The target was a bacterial protein annotated as containing a plastocyanin-like domain, and the sequence used may represent just one domain of it. Its binding site combined a short helix, a long stretch of loop and parts of nearby strands.

Target sequence: MDQQYWAWLNTEWNAGRLTRPGIALQSFRNHPRTFLKTYPLQNNYDPQNDGIFRAHIFNGAAGQRPGSILKTQNMHTTESFTIQAAPGQLGEGYPFWLHGLHTGQSNQAPVWYLLDGGGPDIMLTAKLTGCTFIARPAAGHPAGCVEITHLQPNQETGIALNTRMNVHGQHAYGRLRYDINVRSINVIGVRQNGGWKIYAQKLEKHNLAIRSVTRIFPPE

Starting binder sequence: SDPELDREYRDFLRRARAARGPEAELRRLEDEAEALIARTLPSGGREIRAAGAEDPDSPQFKALLRRLVVLVQARQQLYRRAEEYRRRQQQ

Here is the predicted structure of the unmutated complex.
């Protein structure tokens, strides 16, 4: 089943018909790893609180291609997608609801946000450019529920933060996994079949080429 | 401590510090650094507690952190050398 959808998706992409943000978002919901291996995300989303918020997704072909979509950069994509809170000047953004995760400070007690079976099926936090994202199974909740937090290093290095947050049952993605001067990380989650999957898309900063896609939760 | 991991650490650093190209070798070493970082980090809190590294102020945590910092710096330097090599090949 997923192979038939993936084949259809690839056909639409190769034919240049995969240009609508709503189709792209549904593609991500169905095949998140394949989507993230194919399309760089331009994540402009930076929520001021944890919670359920409306966001908008745009394709980069809506009159604005990122400078990183060049013929020599990535043979697997000629298109990127932007996610932000605002709908755009012409209302061209495709609206959707998500769990937004605010960035906390590592010198304070972490505030864990619960992702369970309720609410939207997508989670997004601000792109990582020095921070650490942590996910852990939600104790006392059904399998597939996850608690998440996003921490900016404060009064410690990002490497130290990543190291100390990598304790039993916690999956930390931070400065051990990327170098801030050359990479940026999109962390996005999707709920499939009652369980959450959370991915890190590692991009080259200067051209947005996709370096890797890692599943943070459940770990690979 | 793990003597085999210590030998791999020292051998990797020797090779990484000496490498100047070609680009494919520098990229391979960058990947090796990534793998070594993963193997150096104890898997889960049980191993961290057993090594006595759970307290960020402990000597054990500080020793672990120093090793990880060195590996991360080596990975970054290998990336820079690979990029410099690529740029020279394009001139």
């Amino acid at each position: 089943m997923d192979q038939q959808y993936w084949a259809w998706l690839n056909t639409e992409w190769n034919a240049g018909r995969l240009t609508r943000p709503g189709i792209a978002l549904q593609s991500f919901r169905n095949h998140p790893r394949t989507f993230l291996k194919t399309y760089p995300l331009q994540n402009n989303y930076d929520p001021q609180n944890d919670g359920i918020f409306r966001a908008h997704i745009f394709n980069g072909a809506a009159g604005q291609r990122p400078g990183s979509i060049l013929k020599t950069q990535n043979m697997h994509t000629t298109e990127s997608f932007t996610i932000q809170a605002a709908p755009g000047q012409l209302g061209e953004g495709y609206p959707f609801w998500l769990h937004g995760l605010h960035t906390g400070q590592s010198n304070q007690a972490p505030v864990w946000y619960l992702l369970d079976g309720g609410g939207p099926d997508i989670m997004l936090t601000a792109k990582l450019t020095g921070c650490t994202f942590i996910a852990r199974p939600a104790a006392g909740h059904p399998a597939g529920c996850v608690e998440i937090t996003h921490l900016q290093p404060n009064q410690e290095t990002g490497i130290a933060l990543n190291t100390r947050m990598n304790v039993h049952g916690q999956h930390a993605y931070g400065r051990l996994r990327y170098d801030i001067n050359v990479r940026s990380i999109n962390v996005i989650g999707v709920r499939q079949n009652g369980g959450w999957k959370i991915y890190a898309q590692k991009l080259e900063k200067h051209n947005l080429a996709i370096r890797s896609v890692t599943r943070i939760f459940p770990p690979e | 401590s793990d003597p085999e991991l210590d030998r791999e650490y020292r051998d990797f650093l020797r090779r990484a510090r000496a490498a100047r190209g070609p680009e494919a070798e520098l990229r391979r070493l960058e990947d090796e650094a990534e793998a070594l970082i993963a193997r150096t980090l104890p898997s889960g809190g049980r191993e961290i507690r057993a090594a006595g590294a759970e307290d960020p102020d402990s000597p054990q945590f500080k020793a672990l952190l120093r090793r990880l910092v060195v590996l991360v710096q080596a990975r970054q330097q290998l990336y820079r050398r690979a990029e410099e090599y690529r740029r020279r090949q394009q001139q």

The binder was a 91-residue miniprotein, so every residue numbered above 100 here belongs to the target. Its second and third helices, and the loop joining them, faced a largely nonpolar patch formed by the target's Ile159, Ala160, Thr163 and Leu176. Beside that patch lay the charged Arg177, Asp179, Arg183 and Lys202.

All structures and effects on binding described here were computed, not measured. Each trial changed the best design so far, called the parent, and was compared with it.

## Trial 1: Glu34 and Val69

The binder's glutamate 34 was changed to glutamine, and valine 69 to proline. Glu34, in the second helix, had formed salt bridges with the target's Arg177 and Lys202, while Val69, in the third, had rested against Ile159.

With these changes, predicted binding was compromised, and the parent stayed. The binder adopted a different pose, with Gln34 against the target's Gly118 and Pro69 making no lasting contact. Glutamine lacks the charge for salt bridges and proline disrupts helices, so either could have been responsible.

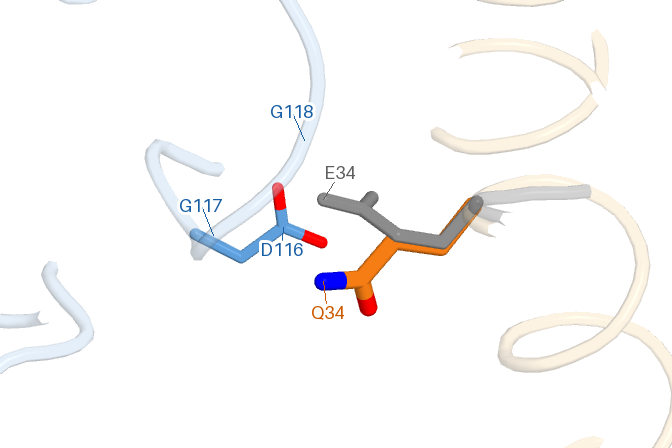
Glutamate 34 to glutamine near the target's Asp116, Gly117 and Gly118, with the old binder laid onto the new pose; in the close-ups, old side chains are gray, new ones orange and target residues blue. These views use one predicted model apiece and draw its polar contacts as dashes; the text follows the consensus of the predictions, so the two can differ.

## Trial 2: Glu30 and Glu34

Glutamate 30 became glutamine, and glutamate 34 became methionine. These second-helix neighbors had paired with the target's basic residues, Glu30 with Arg183 and Glu34 with Arg177 and Lys202.

Predicted binding deteriorated sharply, and the variant was discarded. No reliable placement on the target emerged. Removing two negative charges opposite a positive surface probably cost too much electrostatic attraction.

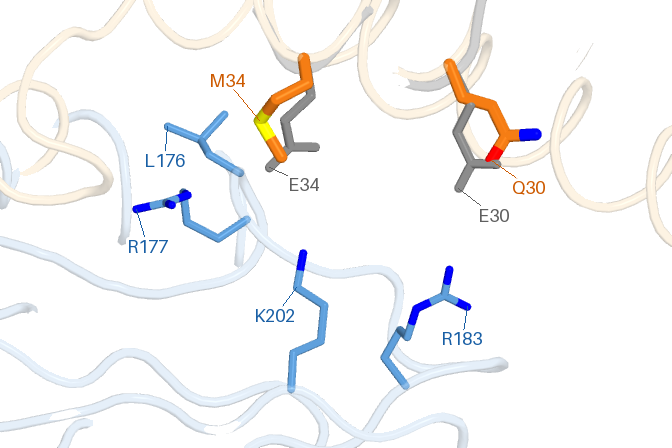
Glutamate 30 to glutamine and glutamate 34 to methionine, overlaid on the parent's pose near the target's Leu176, Arg177, Arg183 and Lys202.

## Trial 3: Glu30 and Leu68

This trial changed glutamate 30 to threonine and leucine 68 to histidine. Glu30 had paired with the target's Arg183, and Leu68, in the third helix, had nestled against Thr163 and Leu176.

Once both were introduced, the design became a much weaker binder in the prediction, so the parent remained. The pose was too uncertain to interpret. Threonine cannot form the salt bridge, and a polar histidine ring probably suited the nonpolar patch poorly.

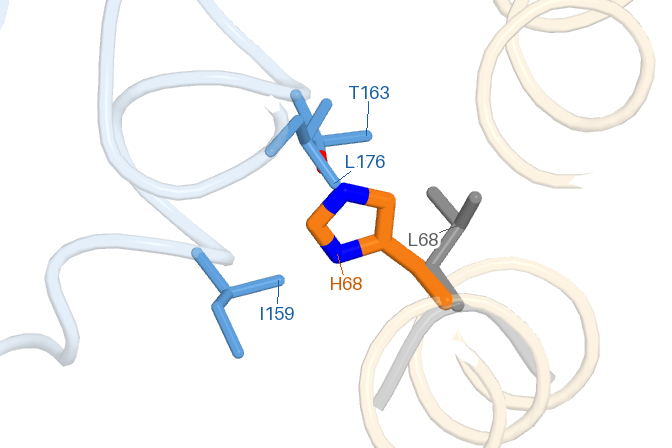
Leucine 68 to histidine, overlaid on the parent's pose near the target's Ile159, Thr163 and Leu176.

## Trial 4: Glu34 and Gly44

Glutamate 34 went to glutamine, and glycine 44 to asparagine. Glu34 had bridged to the target's Arg177 and Lys202, while Gly44, in the binder's loop, had only grazed Val167 and His168.

The computed verdict was strongly unfavorable, and neither change was kept. The binder had no convincing position on the target. The missing charge was again a suspect, although the loop may also have needed glycine's flexibility.

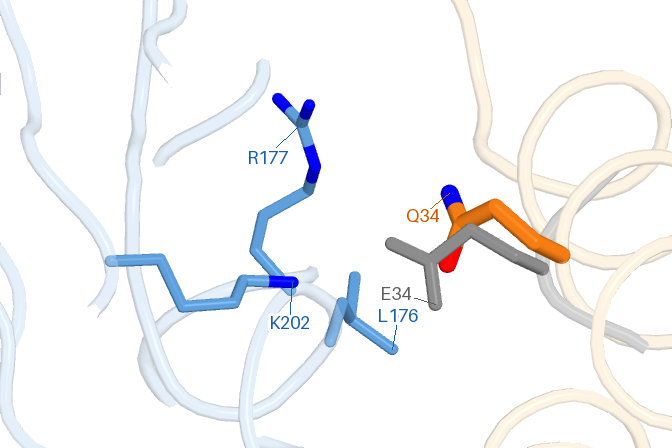
Glutamate 34 to glutamine, overlaid on the parent's pose near the target's Leu176, Arg177 and Lys202.

## Trial 5: Glu54 and Gln76

Glutamate 54 was changed to leucine, and glutamine 76 to serine. Glu54, in the loop, had no regular partner on the target, and Gln76, in the third helix, had leaned on Asp179.

This variant was a keeper: predicted to bind better, it became the parent. Leu54 met the target's Val167, and Ser76 hydrogen-bonded to Asn181. The binder's Val72 also reached Leu176, and Tyr79 reached Asn181 and Arg211, although the salt bridges to Arg183 and Lys202 and Leu41's contact with Asn166 dropped out. Extra nonpolar contact and a smaller residue at 76 may have improved the fit, but their contributions could not be separated.

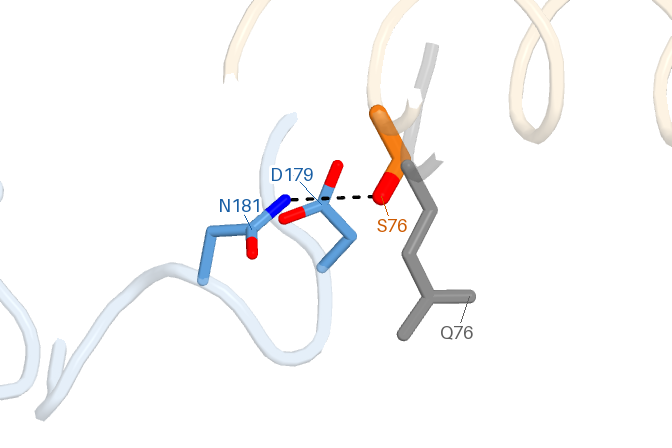
Glutamine 76 to serine, with the target's Asp179 and Asn181.

## Trial 6: Phe61 and Leu64

In the third helix, phenylalanine 61 became glutamine and leucine 64 became asparagine. Phe61 had covered the target's Ala160, Thr163 and Arg164, and Leu64 had also touched Thr163.

In the model, these changes left the binder far worse at binding, and they were dropped. No trustworthy pose was found. Two polar amides were probably poor substitutes for the greasy side chains covering the target's helix.

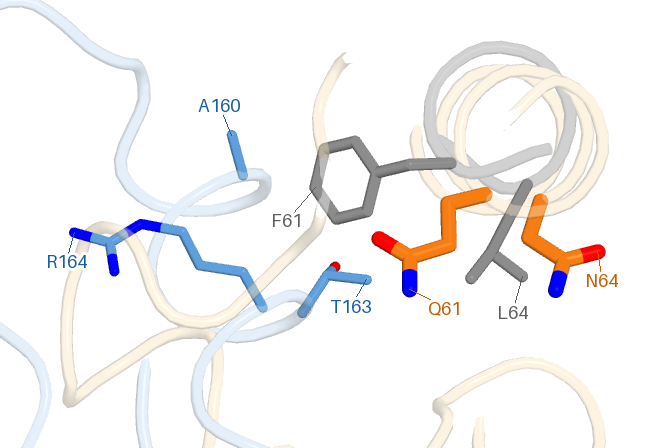
Phenylalanine 61 to glutamine and leucine 64 to asparagine, overlaid on the parent's pose near the target's Ala160, Thr163 and Arg164.

## Trial 7: Ala38 and Leu41

Alanine 38 went to leucine, and leucine 41 to serine. Ala38, in the second helix, had made no consistent target contact, while Leu41, in the loop, had sat against Thr163 and Leu176.

With this pair in place, predicted binding improved, and the variant became the parent. Leu38 only brushed the target's Arg177, but the binder's loop gained a hydrogen-bond network: Ser41 to Asn166 through backbone, Ser43 to His171, and Gly44 to Gln170, backbone to backbone. Arg75 also regained its salt bridge with Asp179. The small serine may have let the two loops settle together, though it was never tested apart from Leu38.

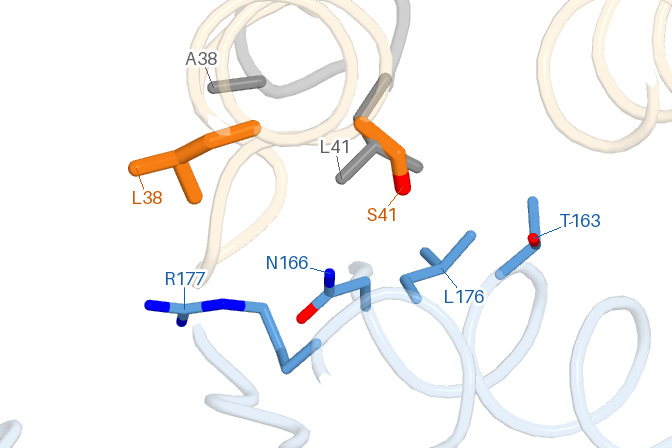
Leucine 41 to serine and alanine 38 to leucine, with the target's Thr163, Asn166, Leu176 and Arg177.

## Trial 8: Leu65 and Val69

Leucine 65 was changed to valine, and valine 69 to threonine. Both lay in the third helix and had touched the target's Ile159, with Leu65 also reaching Ala160.

Predicted binding remained comparable, so the parent was retained. Val65 lay against Ala160 and Thr163, Thr69 stayed on Ile159, and the binder's Phe61 picked up Ala160. These modest substitutions apparently kept the target's helix adequately covered.

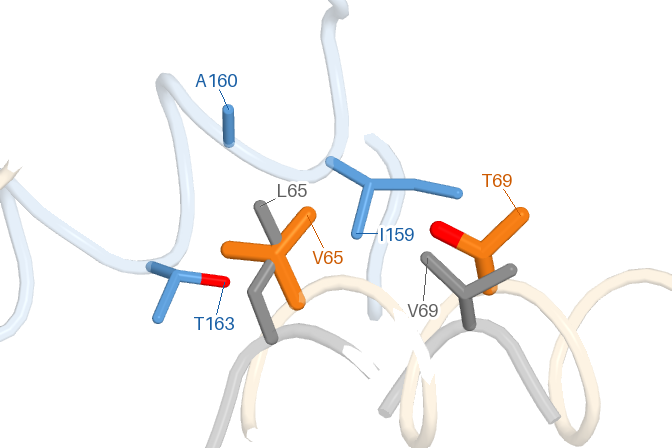
Leucine 65 to valine and valine 69 to threonine, with the target's Ile159, Ala160 and Thr163.

## Trial 9: Glu34 and Phe61

Glutamate 34 became leucine, and phenylalanine 61 became asparagine. In this parent, Glu34 had paired with both Arg177 and Lys202 of the target, and Phe61 had lain over Thr163 and Arg164.

Once these were introduced, the design was expected to bind much more weakly, and it was set aside. Its placement was unreliable. Both changes plausibly mismatched the surface, one putting a nonpolar group opposite charges and the other replacing a broad ring with a small amide.

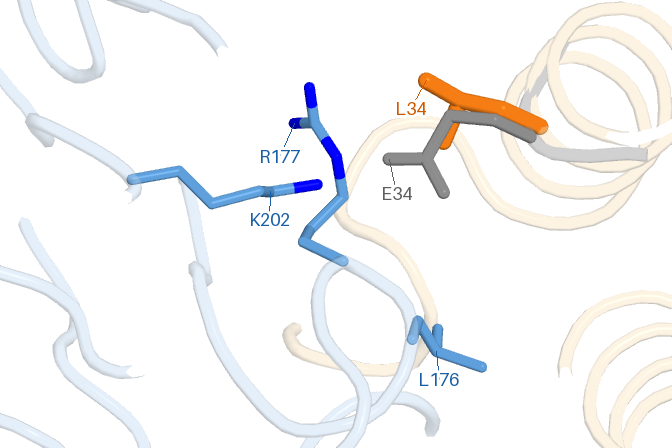
Glutamate 34 to leucine, overlaid on the parent's pose near the target's Leu176, Arg177 and Lys202.

## Trial 10: Ser41 and Ser43

In the loop, serine 41 went to phenylalanine and serine 43 to valine. They had hydrogen-bonded to the target's Asn166 and His171, respectively.

The modelled verdict was unfavorable, and the parent stood. Phe41 pressed against Asn166 and Leu176, Val43 had no stable partner, and Gly44 lost its backbone bond to Gln170. A new salt bridge from the binder's Asp31 to Arg211 did not make up the difference. Added bulk and the missing hydroxyl at 43 probably disturbed the pairing of the loops.

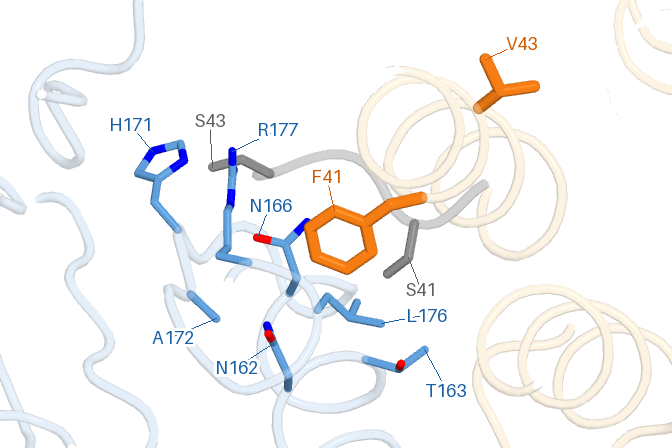
Serine 41 to phenylalanine and serine 43 to valine, with target residues including Asn166, His171 and Leu176.

## Trial 11: Phe12 and Val69

Phenylalanine 12 was changed to leucine, and valine 69 to threonine. Phe12, in the first helix, had no persistent target contact, while Val69 had touched Ile159.

This variant showed no predicted gain or loss, and the parent continued. Leu12 likewise stayed out of the interface, and Thr69 again met Ile159. Threonine's branched shape resembles valine's, which probably explained its tolerance here and in trial 8.

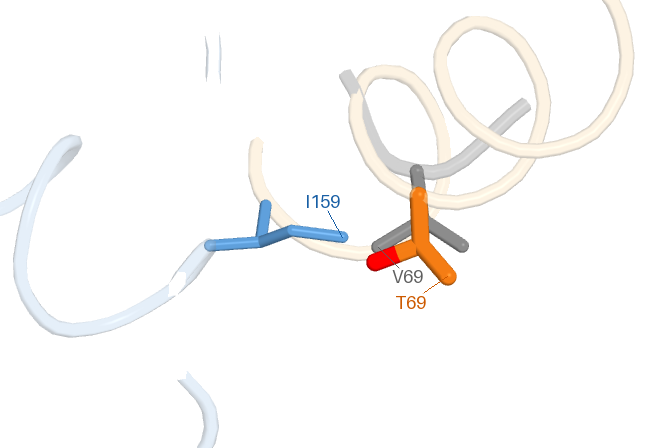
Valine 69 to threonine, with the target's Ile159.

## Trial 12: Ser43 and Ala53

Serine 43 became aspartate, and alanine 53 became isoleucine. Within the binder's loop, Ser43 had bonded to the target's His171, and Ala53 had tucked against Val167.

In the model, the pair left the binder worse at binding, and it was not kept. Asp43 only skimmed Asn166 and Val167, and Ile53 lost touch with the target, although Pro42 gained a backbone hydrogen bond to Asn166. Both positions may have favored their smaller original residues.

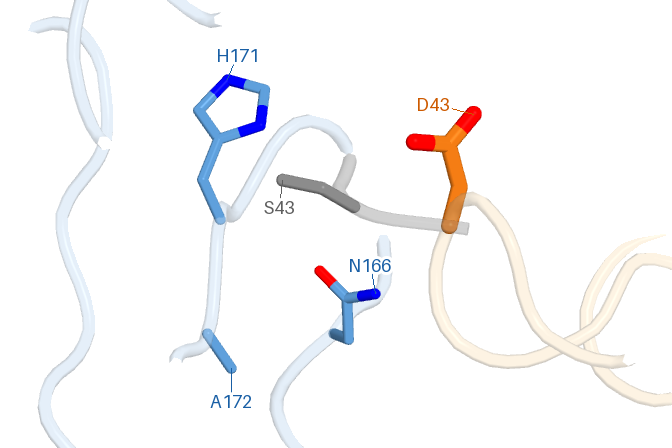
Serine 43 to aspartate, with the target's Asn166, His171 and Ala172.

## Trial 13: Ser41 and Ala53

Serine 41 went to threonine, and alanine 53 to serine. Ser41 had made the backbone hydrogen bond to the target's Asn166, and Ala53 had contacted Val167.

With these changes, predicted binding suffered, so the parent stayed. Thr41 rested on Leu176 instead of bonding to Asn166, and Ser53 left Val167. The Ser43–His171 and Arg75–Asp179 links disappeared, while Ser76 gained a hydrogen bond to Asp179. Even one extra methyl at 41 may have displaced the loop, though the more polar residue at 53 could also have contributed.

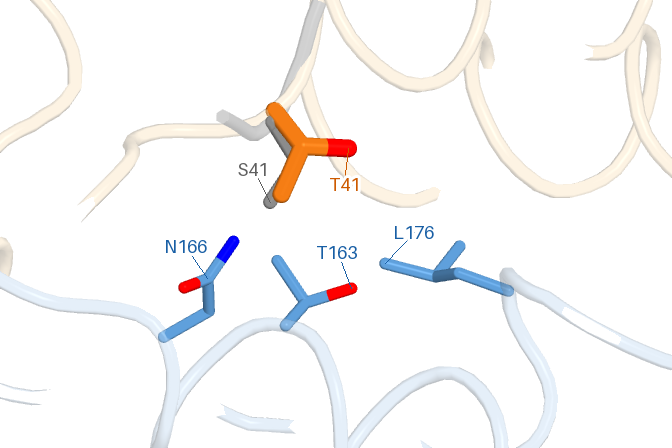
Serine 41 to threonine, with the target's Thr163, Asn166 and Leu176.

## Trial 14: Phe61 and Arg75

Phenylalanine 61 was changed to alanine, and arginine 75 to histidine. Phe61 had covered the target's Thr163 and Arg164. Arg75, further along the third helix, had hydrogen-bonded to the backbone of Arg175 and Leu176, lain against Tyr178 and paired with Asp179.

Computed binding deteriorated severely, and the variant was dropped. No dependable pose remained. Alanine offers little of a ring's surface, and the shorter, mostly neutral histidine was unlikely to reproduce arginine's bonds.

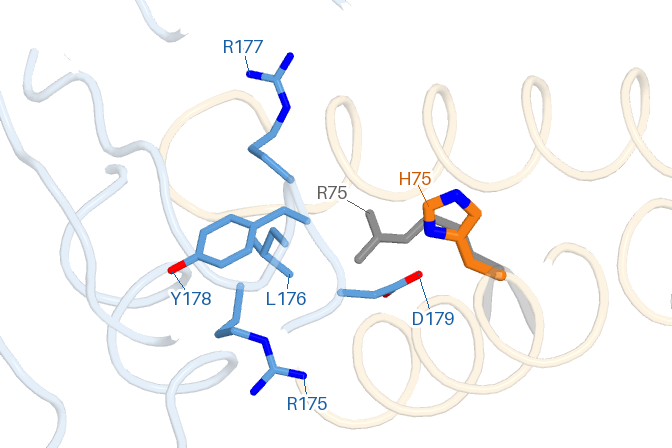
Arginine 75 to histidine, overlaid on the parent's pose near the target's Arg175, Leu176, Arg177, Tyr178 and Asp179.

## Trial 15: Leu38 and Tyr79

Leucine 38 and tyrosine 79 each became methionine. Leu38 had lightly touched the target's Arg177, and Tyr79, in the third helix, had lain against Val182 and Arg183.

Once both were introduced, the design became a far weaker binder in the prediction and was rejected. Met38 settled on Arg177, and Met79 on Asp179 and Val182, but the pose shifted and the loop bonds to Asn166, Gln170 and His171 vanished. Tyrosine's ring may have helped hold the binder in register.

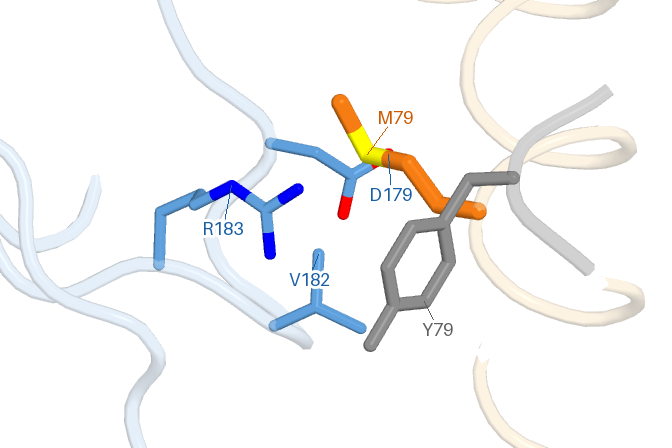
Tyrosine 79 to methionine, with the target's Asp179, Val182 and Arg183.

## Trial 16: Ala53 and Leu68

Alanine 53 went to serine, and leucine 68 to glutamine. Ala53 had touched the target's Val167, and Leu68 had fitted against Thr163 and Leu176.

The predicted verdict was heavily unfavorable, leaving the parent in place. Ser53 again lost Val167, while Gln68 stayed on Leu176 and hydrogen-bonded to Thr163. The binder's loop rearranged, exchanging its network from trial 7 for bonds between Ser43 and Asn166 and a contact between Pro42 and Thr163. As with histidine earlier, a polar group at 68 probably fitted the nonpolar patch poorly, even with a bonding partner.

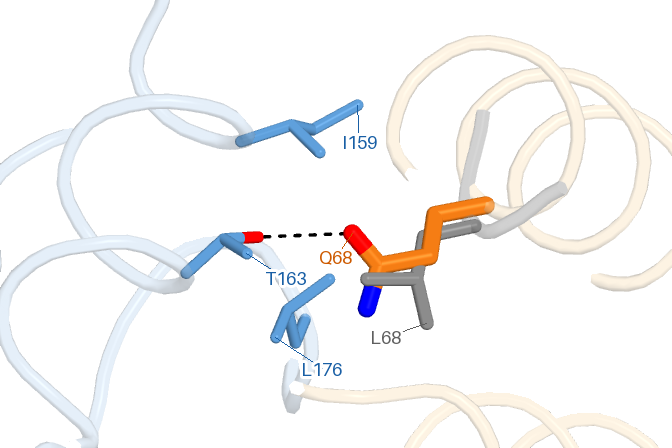
Leucine 68 to glutamine, with the target's Ile159, Thr163 and Leu176.

## Trial 17: Glu34 and Gly45

Glutamate 34 was changed to tyrosine, and glycine 45 to isoleucine. Glu34 had bridged to the target's Arg177 and Lys202, and Gly45, in the loop, had bonded backbone to backbone with Asn166.

This variant was a drop, predicted to bind far worse. Tyr34 lay against Arg177 and hydrogen-bonded to it, but Ile45 made no steady contact, the pose moved, and the loop network was lost. Tyrosine could not supply glutamate's charge, and a branched residue at 45 may have prevented the loop from adopting its shape.

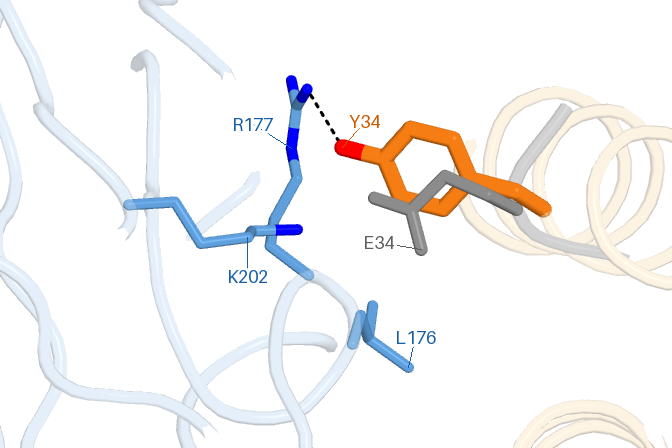
Glutamate 34 to tyrosine, with the target's Leu176, Arg177 and Lys202.

## Trial 18: Ile37 and Tyr79

Isoleucine 37 became methionine, and tyrosine 79 became histidine. Ile37, in the second helix, had touched the target's Leu176, and Tyr79 had spanned Val182 and Arg183.

In the model, these changes left the binder much worse at binding, and they were not kept. Met37 still met Leu176, but His79 reached only Val182. The binder's Arg27 and Asp31 engaged Arg211, though Arg27 also approached the like-charged Arg183, and the loop network again disappeared. Histidine, like methionine, may have been unable to replace tyrosine against Arg183, but the contacts did not explain the loss at the distant loop.

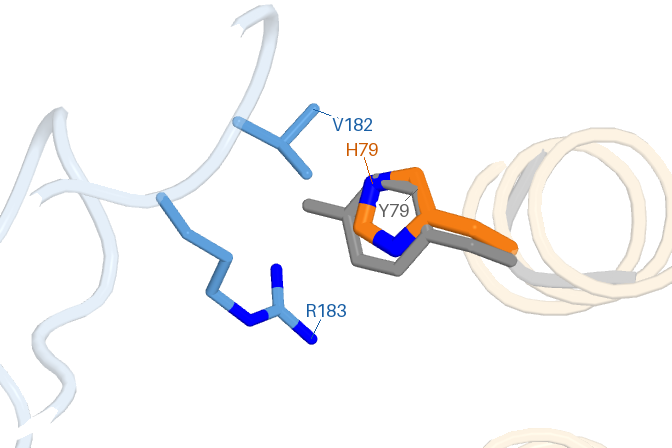
Tyrosine 79 to histidine, with the target's Val182 and Arg183.

## The resulting design

The best design came from trial 7 and carried four changes: alanine 38 to leucine, leucine 41 to serine, glutamate 54 to leucine and glutamine 76 to serine. Its modelled interface was confident, and its predicted binding was far better than the starting design's. Leu54 and Ser76 did not retain their trial 5 contacts, so their role remained uncertain.

Final binder sequence: SDPELDREYRDFLRRARAARGPEAELRRLEDEAEALILRTSPSGGREIRAAGALDPDSPQFKALLRRLVVLVQARSQLYRRAEEYRRRQQQ

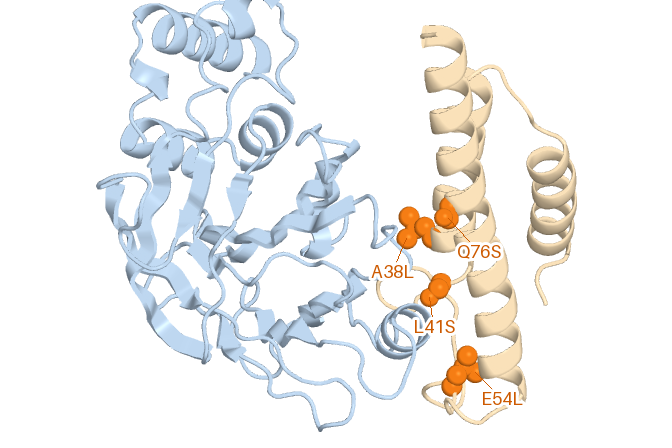
The whole final complex, with the target in pale blue, the binder in pale orange and the side chains that differ from the start as orange spheres.

## What this target wants from a binder

Because changes came in pairs, the preferences at individual positions were inferences. The predictions favored nonpolar coverage of the target's Ile159, Ala160, Thr163 and Leu176, supplied by the binder's Ile37, Phe61, Leu64, Leu65, Leu68, Val69 and Val72. Valine at 65 and threonine at 69 were tolerated.

Around that patch, they favored glutamates at binder positions 30 and 34 facing the target's Arg183, Arg177 and Lys202. Arginine at 75 suited Asp179 and the nearby backbone, and tyrosine at 79 suited Val182 and Arg183.

In the binder's loop, they favored small residues: Ser41, Ser43, Gly44 and Gly45 hydrogen-bonding along the target from Asn166 to His171, with Ala53 against Val167. They argued against enlarging those residues, removing the charges at 30, 34 or 75, replacing the rings at 61 or 79, putting polar groups at 64 or 68, or introducing proline into the third helix.